The surface covered by this binder was a patchwork. A few strands presented aromatic and acidic side chains, a helix ran beside them, and loops carrying more aromatic rings lined the edges. It belonged to a [ribosomal protein bS18]-alanine N-acetyltransferase from an unclassified Acidobacteriota bacterium.

The target sequence, possibly one domain of the protein: MEVRIRKVRKSDVDRIVDIERSWHHLSHWSIDSYYRLLNDDSFTSSFVAELEEESGSNSIVGFVIFHIAADVSEIYNIAVENGHARSGIGKQLMTAAIEESARRKARKVILEVRKSNNPAINFYLGFTFKIAGERKSYYSNPIEDAYVMELDISD

The starting design, a 69-residue minibinder: SLLILFLQLFHMEVVRFKFGHAGDEENKEKGREIMRKKKEEFLEVAKKYLSEDELKEFDEKAEKMIEII

Structure prediction before any mutation:
């Protein structure tokens, strides 16, 4: 299976929302909020993972949303469709976000993650992110603290 | 410019807050109040670097950003 990482298009938003909502612990923004964030917000970037089917059609199986401000890039969300977990798609999405952040002169990448989300924490540790702090009661539904994790991407 | 930097960093704070509190519709006004407090913290730091006109522009644009919540 060949996966292509590309910039988001307006037509991808419904699929991004479907993937996000398949994960019960992720944020569940309204579809309108996703449209605004991805189409009208000049500060936010997103890539999708596009899988080429044998039929010649393509399906979106993952995404990453991030924001670059000054020398900092923050990953707001990264998710892979459950049926394609553990296939390296998450690594390709993260790599694309880090490379774009470096191209745009960011010196670090940061993110928040639920303290209980060990699979995600281990995924980020694999990229050499380190725990740099905490945000108390950062998450809702349920209320939970976040780790703040950082990756130095300076030249 | 430094004004653009302050605006970008505040926008990051607002979006970060929204991602952590998505689906909490009953507490939208409390969330906006939290972000207004963050805006005032940004303004206190920004006073060292921005002109009065730039501070006014920051304040106005940051209030519009808070409406995202």
């Amino acid at each position: 299976m060949e996966v292509r990482i590309r910039k988001v298009r307006k037509s991808d938003v419904d699929r991004i929302v479907d993937i996000e909502r398949s994960w019960h612990h992720l944020s569940h923004w309204s579809i309108d909020s996703y449209y605004r964030l991805l189409n009208d917000d000049s500060f936010t970037s997103s890539f999708v993972a596009e899988l080429e089917e044998e039929s010649g059609s393509n399906s979106i199986v993952g995404f990453v949303i991030f924001h670059i401000a000054a020398d900092v890039s923050e990953i707001y969300n990264i998710a892979v469709e459950n049926g394609h977990a553990r296939s390296g798609i998450g690594k390709q999405l993260m790599t694309a976000a880090i490379e774009e952040s470096a191209r745009r002169k960011a010196r670090k990448v940061i993110l928040e993650v639920r303290k209980s989300n060990n699979p995600a924490i281990n995924f980020y540790l694999g990229f050499t992110f380190k725990i740099a702090g905490e945000r108390k009661s950062y998450y809702s539904n349920p209320i939970e603290d976040a780790y703040v994790m950082e990756l130095d991407i300076s030249d | 410019s430094l004004l653009i930097l302050f605006l970008q960093l505040f926008h990051m704070e607002v979006v970060r807050f929204k991602f952590g509190h998505a689906g909490d519709e009953e507490n939208k006004e409390k969330g906006r109040e939290i972000m207004r407090k963050k805006k005032e913290e940004f303004l206190e730091v920004a006073k060292k670097y921005l002109s009065e006109d730039e501070l006014k522009e920051f304040d106005e644009k940051a209030e519009k950003m808070i409406e995202i919540i």

The binder began with its first helix lying across that surface, and a script then tried one swap at a time on the current lead. All the structures and binding effects here came from computation, so none should be taken as a laboratory result.

## Step 1: R16W

We began with the binder's Arg16, which formed salt bridges with the target's Glu74 and Glu112 and lay against Arg135 and Tyr138. Swapping it for tryptophan was predicted to diminish binding. The variant had no reliable pose to inspect, but a large neutral ring was probably a poor substitute for a positive charge beside those acids.

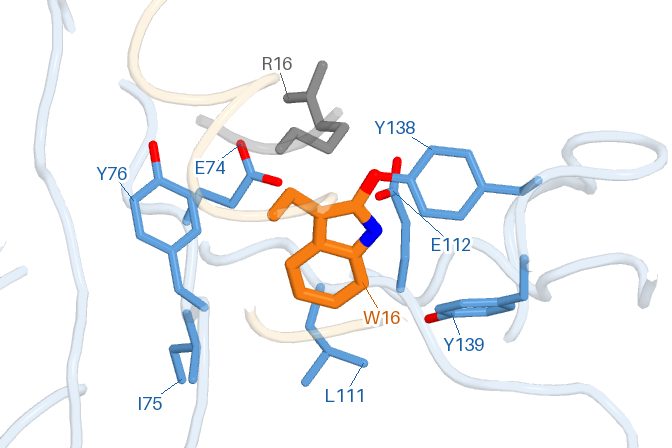
R16W near the target's Glu74, Glu112 and Tyr138, with the old side chain in gray, the new one in orange and target residues in blue. Only one of the repeated predictions is pictured each time, with dashes for its possible hydrogen bonds; the text goes by what most predictions agree on, which may be fewer bonds.

## Step 2: F19L

One turn along, the binder's Phe19 rested on the target's Trp29, Leu37 and Tyr76, its backbone hydrogen-bonded to Ser27. Leucine here outperformed it in silico, giving us a new lead. Leu19 touched only Trp29 and Tyr76, but the binder's third helix gained a salt bridge from Glu67 to the target's Arg36 and a backbone hydrogen bond from Ile68 to Ser33. Perhaps losing the ring let the binder settle more comfortably.

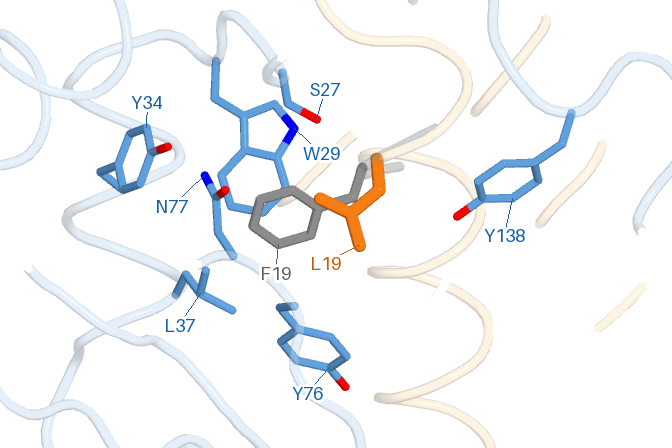
F19L among the target's Ser27, Trp29, Leu37 and Tyr76.

## Step 3: L19S

Next, that leucine, nestled against the target's Trp29 and Tyr76, became serine. Predicted binding diminished sharply, and no dependable pose emerged. A short polar side chain presumably left those rings with little to lean on.

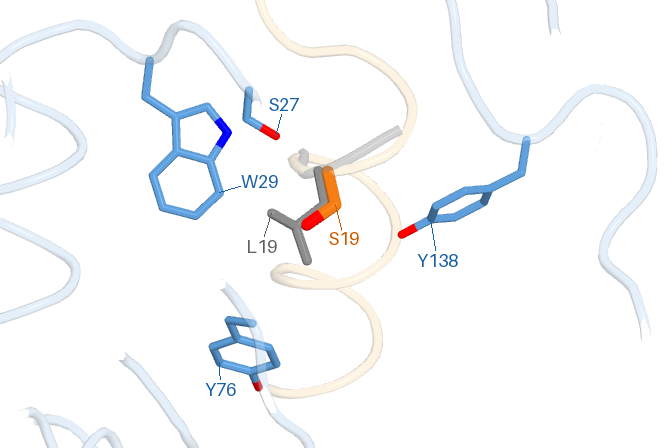
L19S, overlaid on the earlier design's pose, with the target's Trp29 and Tyr76.

## Step 4: L7F

Near the other end of the helix, the binder's Leu7 touched the target's Phe43. The swap to phenylalanine underperformed badly in silico, and the complex could not be modelled with confidence. Aromatic rings often pair well, but this spot may have lacked room for another.

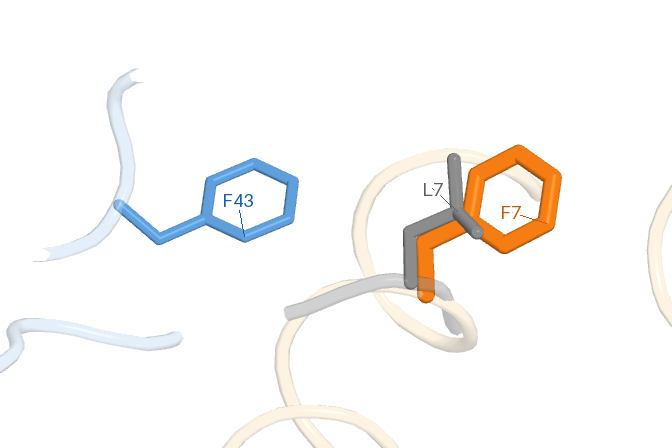
L7F beside the target's Phe43.

## Step 5: L19V

We returned to the binder's Leu19 and its neighbours on the target, Trp29 and Tyr76. Valine left predicted binding essentially unchanged, so leucine stayed. Val19 kept both contacts and added the target's Tyr138, while the binder's Val15 lost touch with Trp29. Either of these modest hydrocarbon side chains apparently covered the rings adequately.

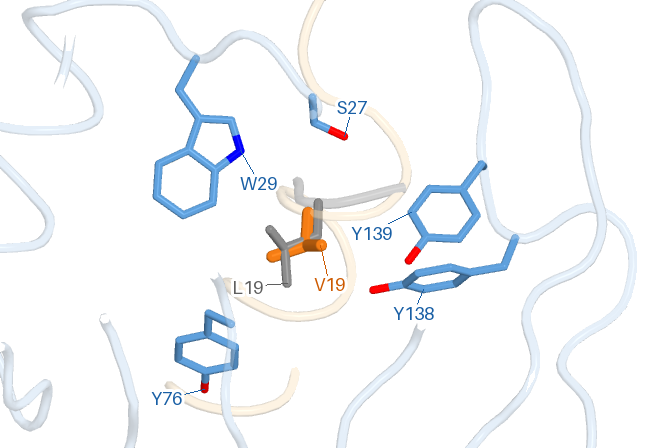
L19V with the target's Trp29, Tyr76 and Tyr138.

## Step 6: V15K

In the current lead, the binder's Val15 sat against the target's Trp29, Leu37 and Tyr76. A lysine there was predicted to diminish binding greatly. No trustworthy pose came out, and the likely difficulty was fitting a long, charged side chain into a largely hydrophobic space.

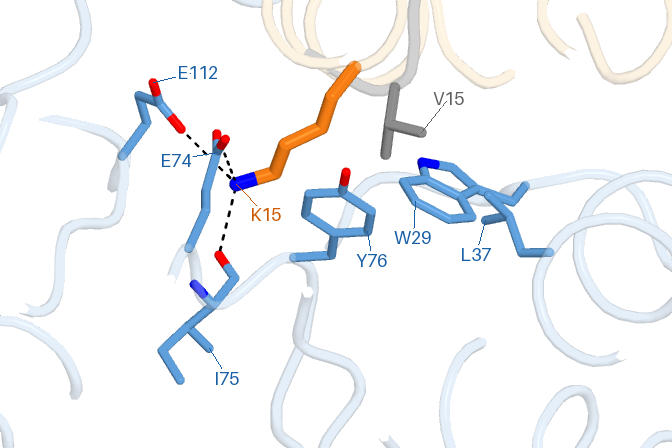
V15K with the target's Trp29, Leu37 and Tyr76.

## Step 7: L19R

Now the binder's Leu19, still against the target's Trp29 and Tyr76, was swapped for arginine. This was predicted to boost binding, and the variant took over as lead. Arg19 kept both ring contacts, formed a salt bridge with the target's Glu112, and hydrogen-bonded to the backbone of Tyr76 and Glu112. The binder's His11 also shifted its hydrogen bond from the target's His67 to Tyr76. Arginine seemed to do two jobs, its stem covering the rings while its tip reached polar partners.

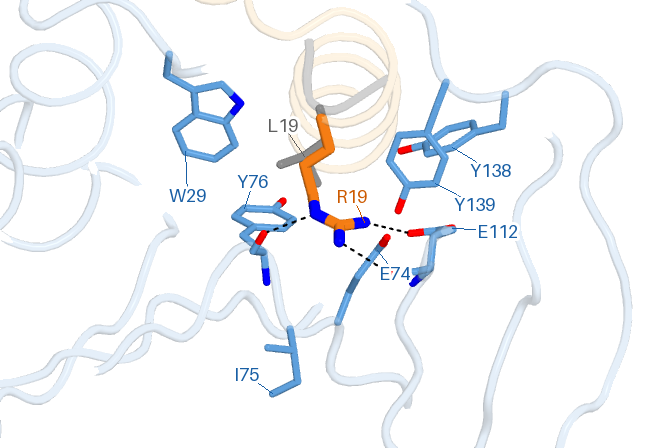
L19R with the target's Trp29, Glu74, Tyr76 and Glu112.

## Step 8: G20A

The binder's Gly20 used its backbone to hydrogen-bond with the target's Tyr138 and Ser140. Alanine underperformed in silico. The added methyl touched Tyr138 and Tyr139, and the bonds to Ser140 survived, but the bond to Tyr138 did not. Such a close approach to the loop was probably easiest with no side chain.

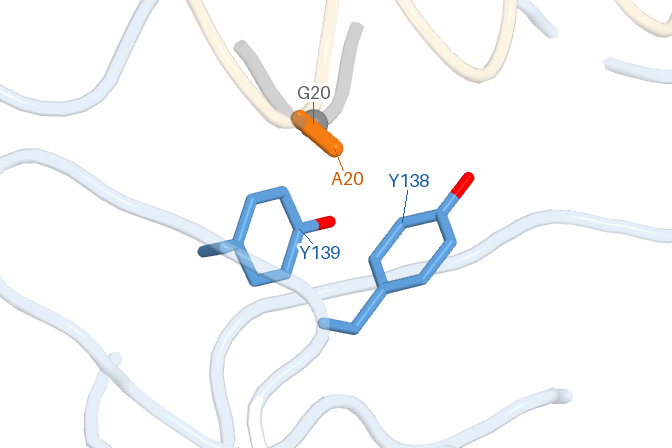
G20A next to the target's Tyr138 and Tyr139.

## Step 9: L7Y

The binder's Leu7, lying on the target's Phe43, was next swapped for tyrosine. Predicted binding diminished. Tyr7 still met Phe43, but the binder's Gln8 lost the target's His67, and its His11 came away from Tyr76. As with phenylalanine, the ring may have been too bulky, here nudging its neighbours out of place.

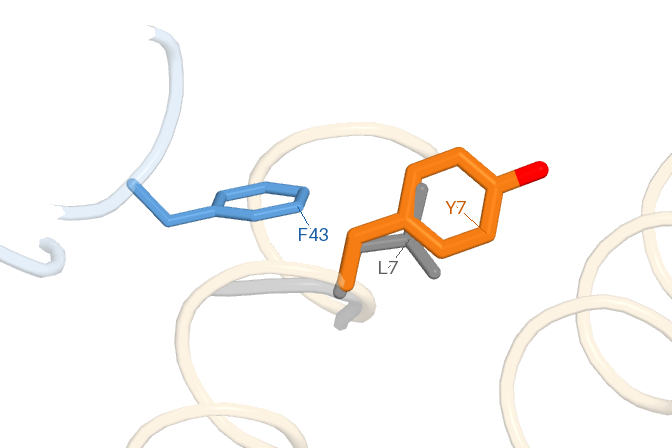
L7Y beside the target's Phe43.

## Step 10: R16L

We revisited the binder's Arg16, paired with the target's Glu74 and Glu112 and touching Tyr138. The leucine version underperformed the current lead in silico. Leu16 lay against Glu74 and Tyr76 and kept the backbone bond to Tyr138, but could make no salt bridges. Together with the tryptophan result, this suggested that the positive charge was valuable, despite the target's Arg135 nearby.

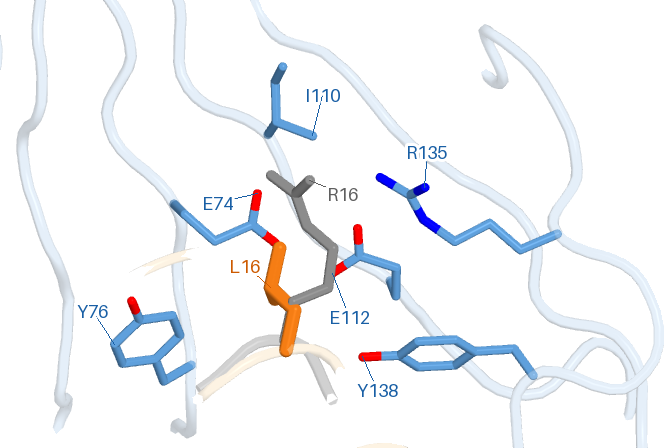
R16L with the target's Glu74, Glu112, Arg135 and Tyr138.

## Step 11: K18Y

The binder's Lys18 touched only the target's Trp29. With tyrosine in its place, the design outperformed in silico and became the current lead. Tyr18 lay against Trp29 and Ser33, hydrogen-bonding to Ser33 and to the backbone of Ser30. Next door, the binder's Arg19 picked up the target's Glu74 and Tyr138. A ring tipped with a hydroxyl plausibly suited this patch, where a tryptophan adjoined small polar residues.

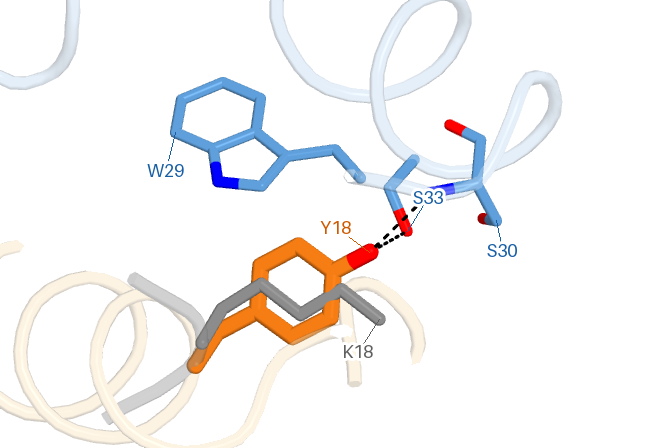
K18Y with the target's Trp29, Ser30 and Ser33.

## Step 12: R19E

By now the binder's Arg19 lay on the target's Trp29 and Tyr76 and formed salt bridges with Glu74 and Glu112. Reversing its charge with glutamate was predicted to diminish binding severely. The pose became uncertain, most likely because an acid was being pointed at other acids.

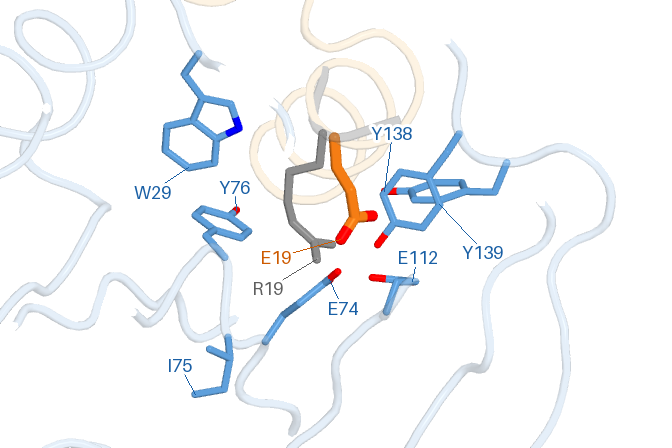
R19E, overlaid on the earlier design's pose, with the target's Trp29, Glu74, Tyr76 and Glu112.

## Step 13: R19P

The same arginine, which also made a backbone hydrogen bond to the target's Ser27, was then swapped for proline. This underperformed by a wide margin in silico, leaving no convincing pose. Proline could offer neither reach nor charge, and with no backbone NH it may also have distorted the helix.

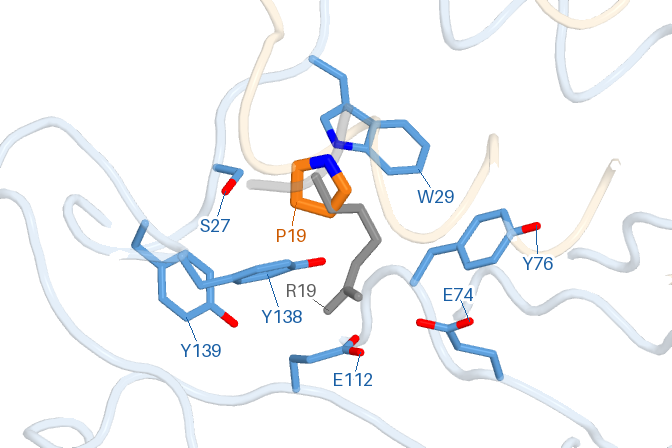
R19P with the target's Ser27, Trp29, Tyr76 and Glu112.

## Step 14: M12S

The binder's Met12 stretched across the target's His67, Ala69 and Glu74. Serine was predicted to boost binding, and this swap was carried forward. Ser12 gave up that packing for a hydrogen bond to Glu74, while the binder's Arg19 lost its salt bridge to the same residue. A small hydroxyl was probably a better neighbour for the carboxylate than a long, greasy chain.

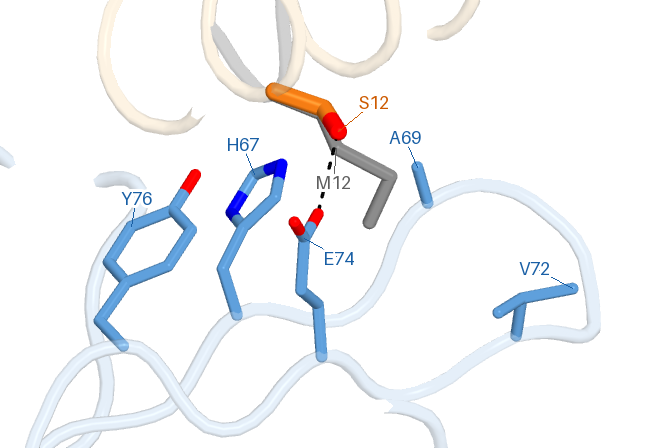
M12S with the target's His67, Ala69 and Glu74.

## Step 15: S12N

That serine, hydrogen-bonded to the target's Glu74, next became asparagine. The variant heavily underperformed in silico. Asn12 kept the bond, added one to Tyr76 and touched His67, yet the binder's Gln8 lost His67 and its His11 lost Tyr76. The larger amide seemed to win its contacts at its neighbours' expense.

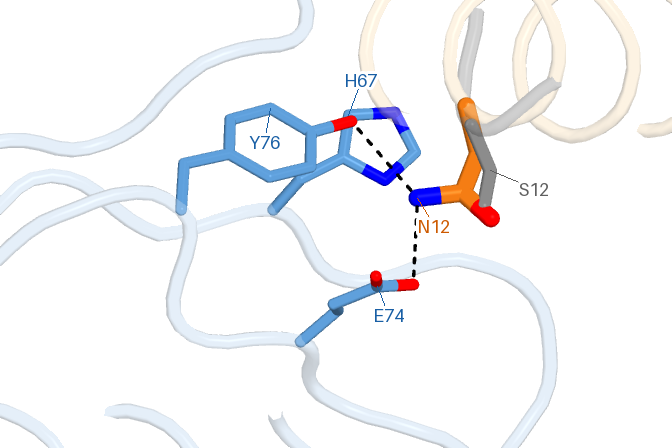
S12N with the target's His67, Glu74 and Tyr76.

## Step 16: R19F

The binder's Arg19, spanning the target's Trp29, Tyr76 and Glu112, was swapped back to the original phenylalanine. Predicted binding diminished steeply, and the binder could no longer be placed reliably. The ring could not replace arginine's salt bridge or hydrogen bonds, and its shape may have fitted poorly, as step 2 had suggested.

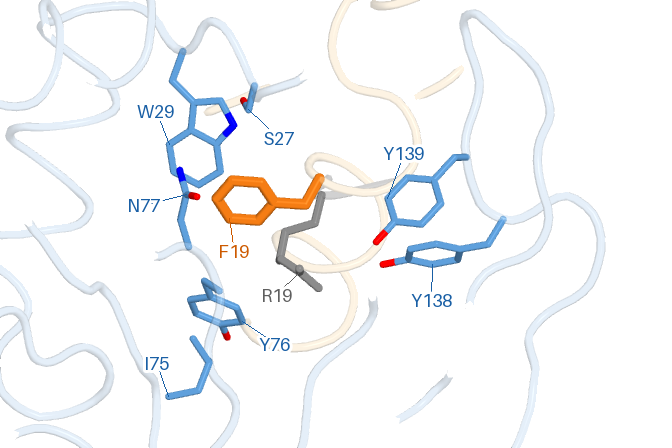
R19F with the target's Trp29, Tyr76 and Tyr138.

## Step 17: H11W

The binder's His11 hydrogen-bonded to the target's Asp41 and Tyr76 and lay against Phe43 and His67. Tryptophan here was predicted to diminish binding. Trp11 touched Leu37, Phe43 and His67 and found a hydrogen bond to Thr44, but lost both Asp41 and Tyr76. Histidine, compact and with a nitrogen on either side of its ring, appeared better able to link them.

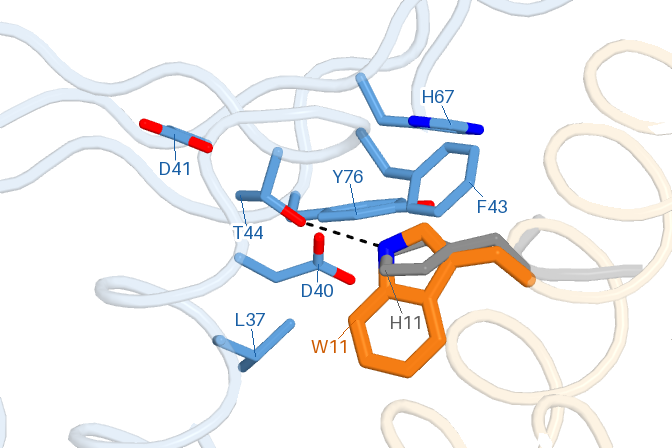
H11W with the target's Asp41, Phe43, Thr44, His67 and Tyr76.

## Step 18: I68W

Over on the third helix, the binder's Ile68 touched the target's Leu37 and made a backbone hydrogen bond to Ser33. The tryptophan swap underperformed drastically in silico. Trp68 pressed on Arg36 and Leu37, the Ser33 bond vanished, and the binder's Glu67 lost its salt bridge and packing with Arg36. The bulky ring may have pushed this end of the binder out of position.

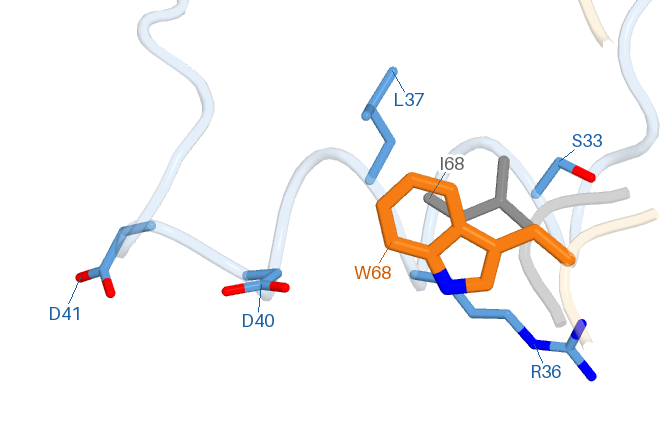
I68W with the target's Ser33, Arg36 and Leu37.

## Step 19: E67K

The binder's Glu67 met the target's Arg36 through a salt bridge, packing and a backbone hydrogen bond. Lysine made no appreciable difference to predicted binding, and glutamate was retained. Lys67 kept the packing and the backbone bond, so the salt bridge probably contributed little. Its loss alone was therefore unlikely to explain step 18.

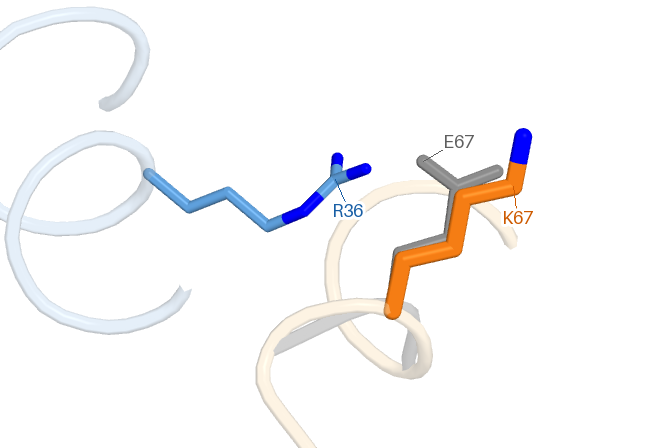
E67K beside the target's Arg36.

## The design and its target

The best design came from step 14. It carried M12S, K18Y and F19R, the last by way of leucine, and it far outperformed the start in silico, with a confidently modelled interface.

Its sequence: SLLILFLQLFHSEVVRFYRGHAGDEENKEKGREIMRKKKEEFLEVAKKYLSEDELKEFDEKAEKMIEII

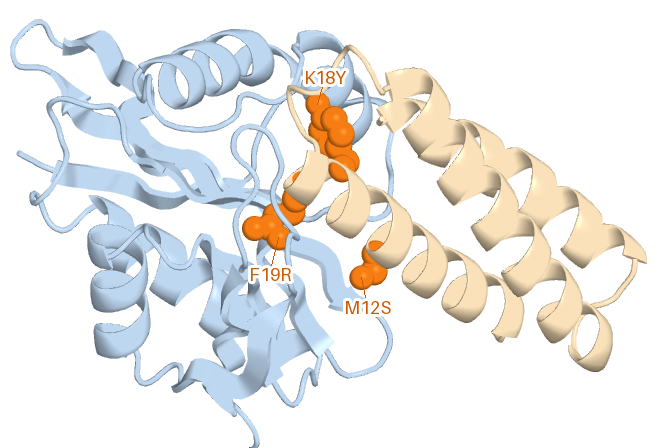
The whole final complex, with the target in pale blue, the binder in pale orange and side chains that differ from the start as orange spheres.

So what did this target want? The predictions favored an interface carried by the binder's first helix, with arginines at 16 and 19 facing the target's acidic Glu74 and Glu112. At 19, arginine both covered Trp29 and Tyr76 and reached Glu112; leucine and valine were serviceable, while serine, glutamate, proline and phenylalanine were disfavored. Around that core, the models preferred a small hydroxyl at 12 for Glu74, histidine at 11 to link Asp41 and Tyr76, and tyrosine at 18 against Trp29 and Ser33.

Elsewhere the predictions favored keeping things compact: leucine at 7, valine at 15, glycine at 20 and isoleucine at 68, with the charge at 67 mattering little. They argued against aromatic bulk at 7 and 68, tryptophan at 11, hydrophobic replacements at 16, lysine at 15, and even the modest step up to asparagine at 12. In these models, a new contact was worth little if it cost the neighbouring residues theirs.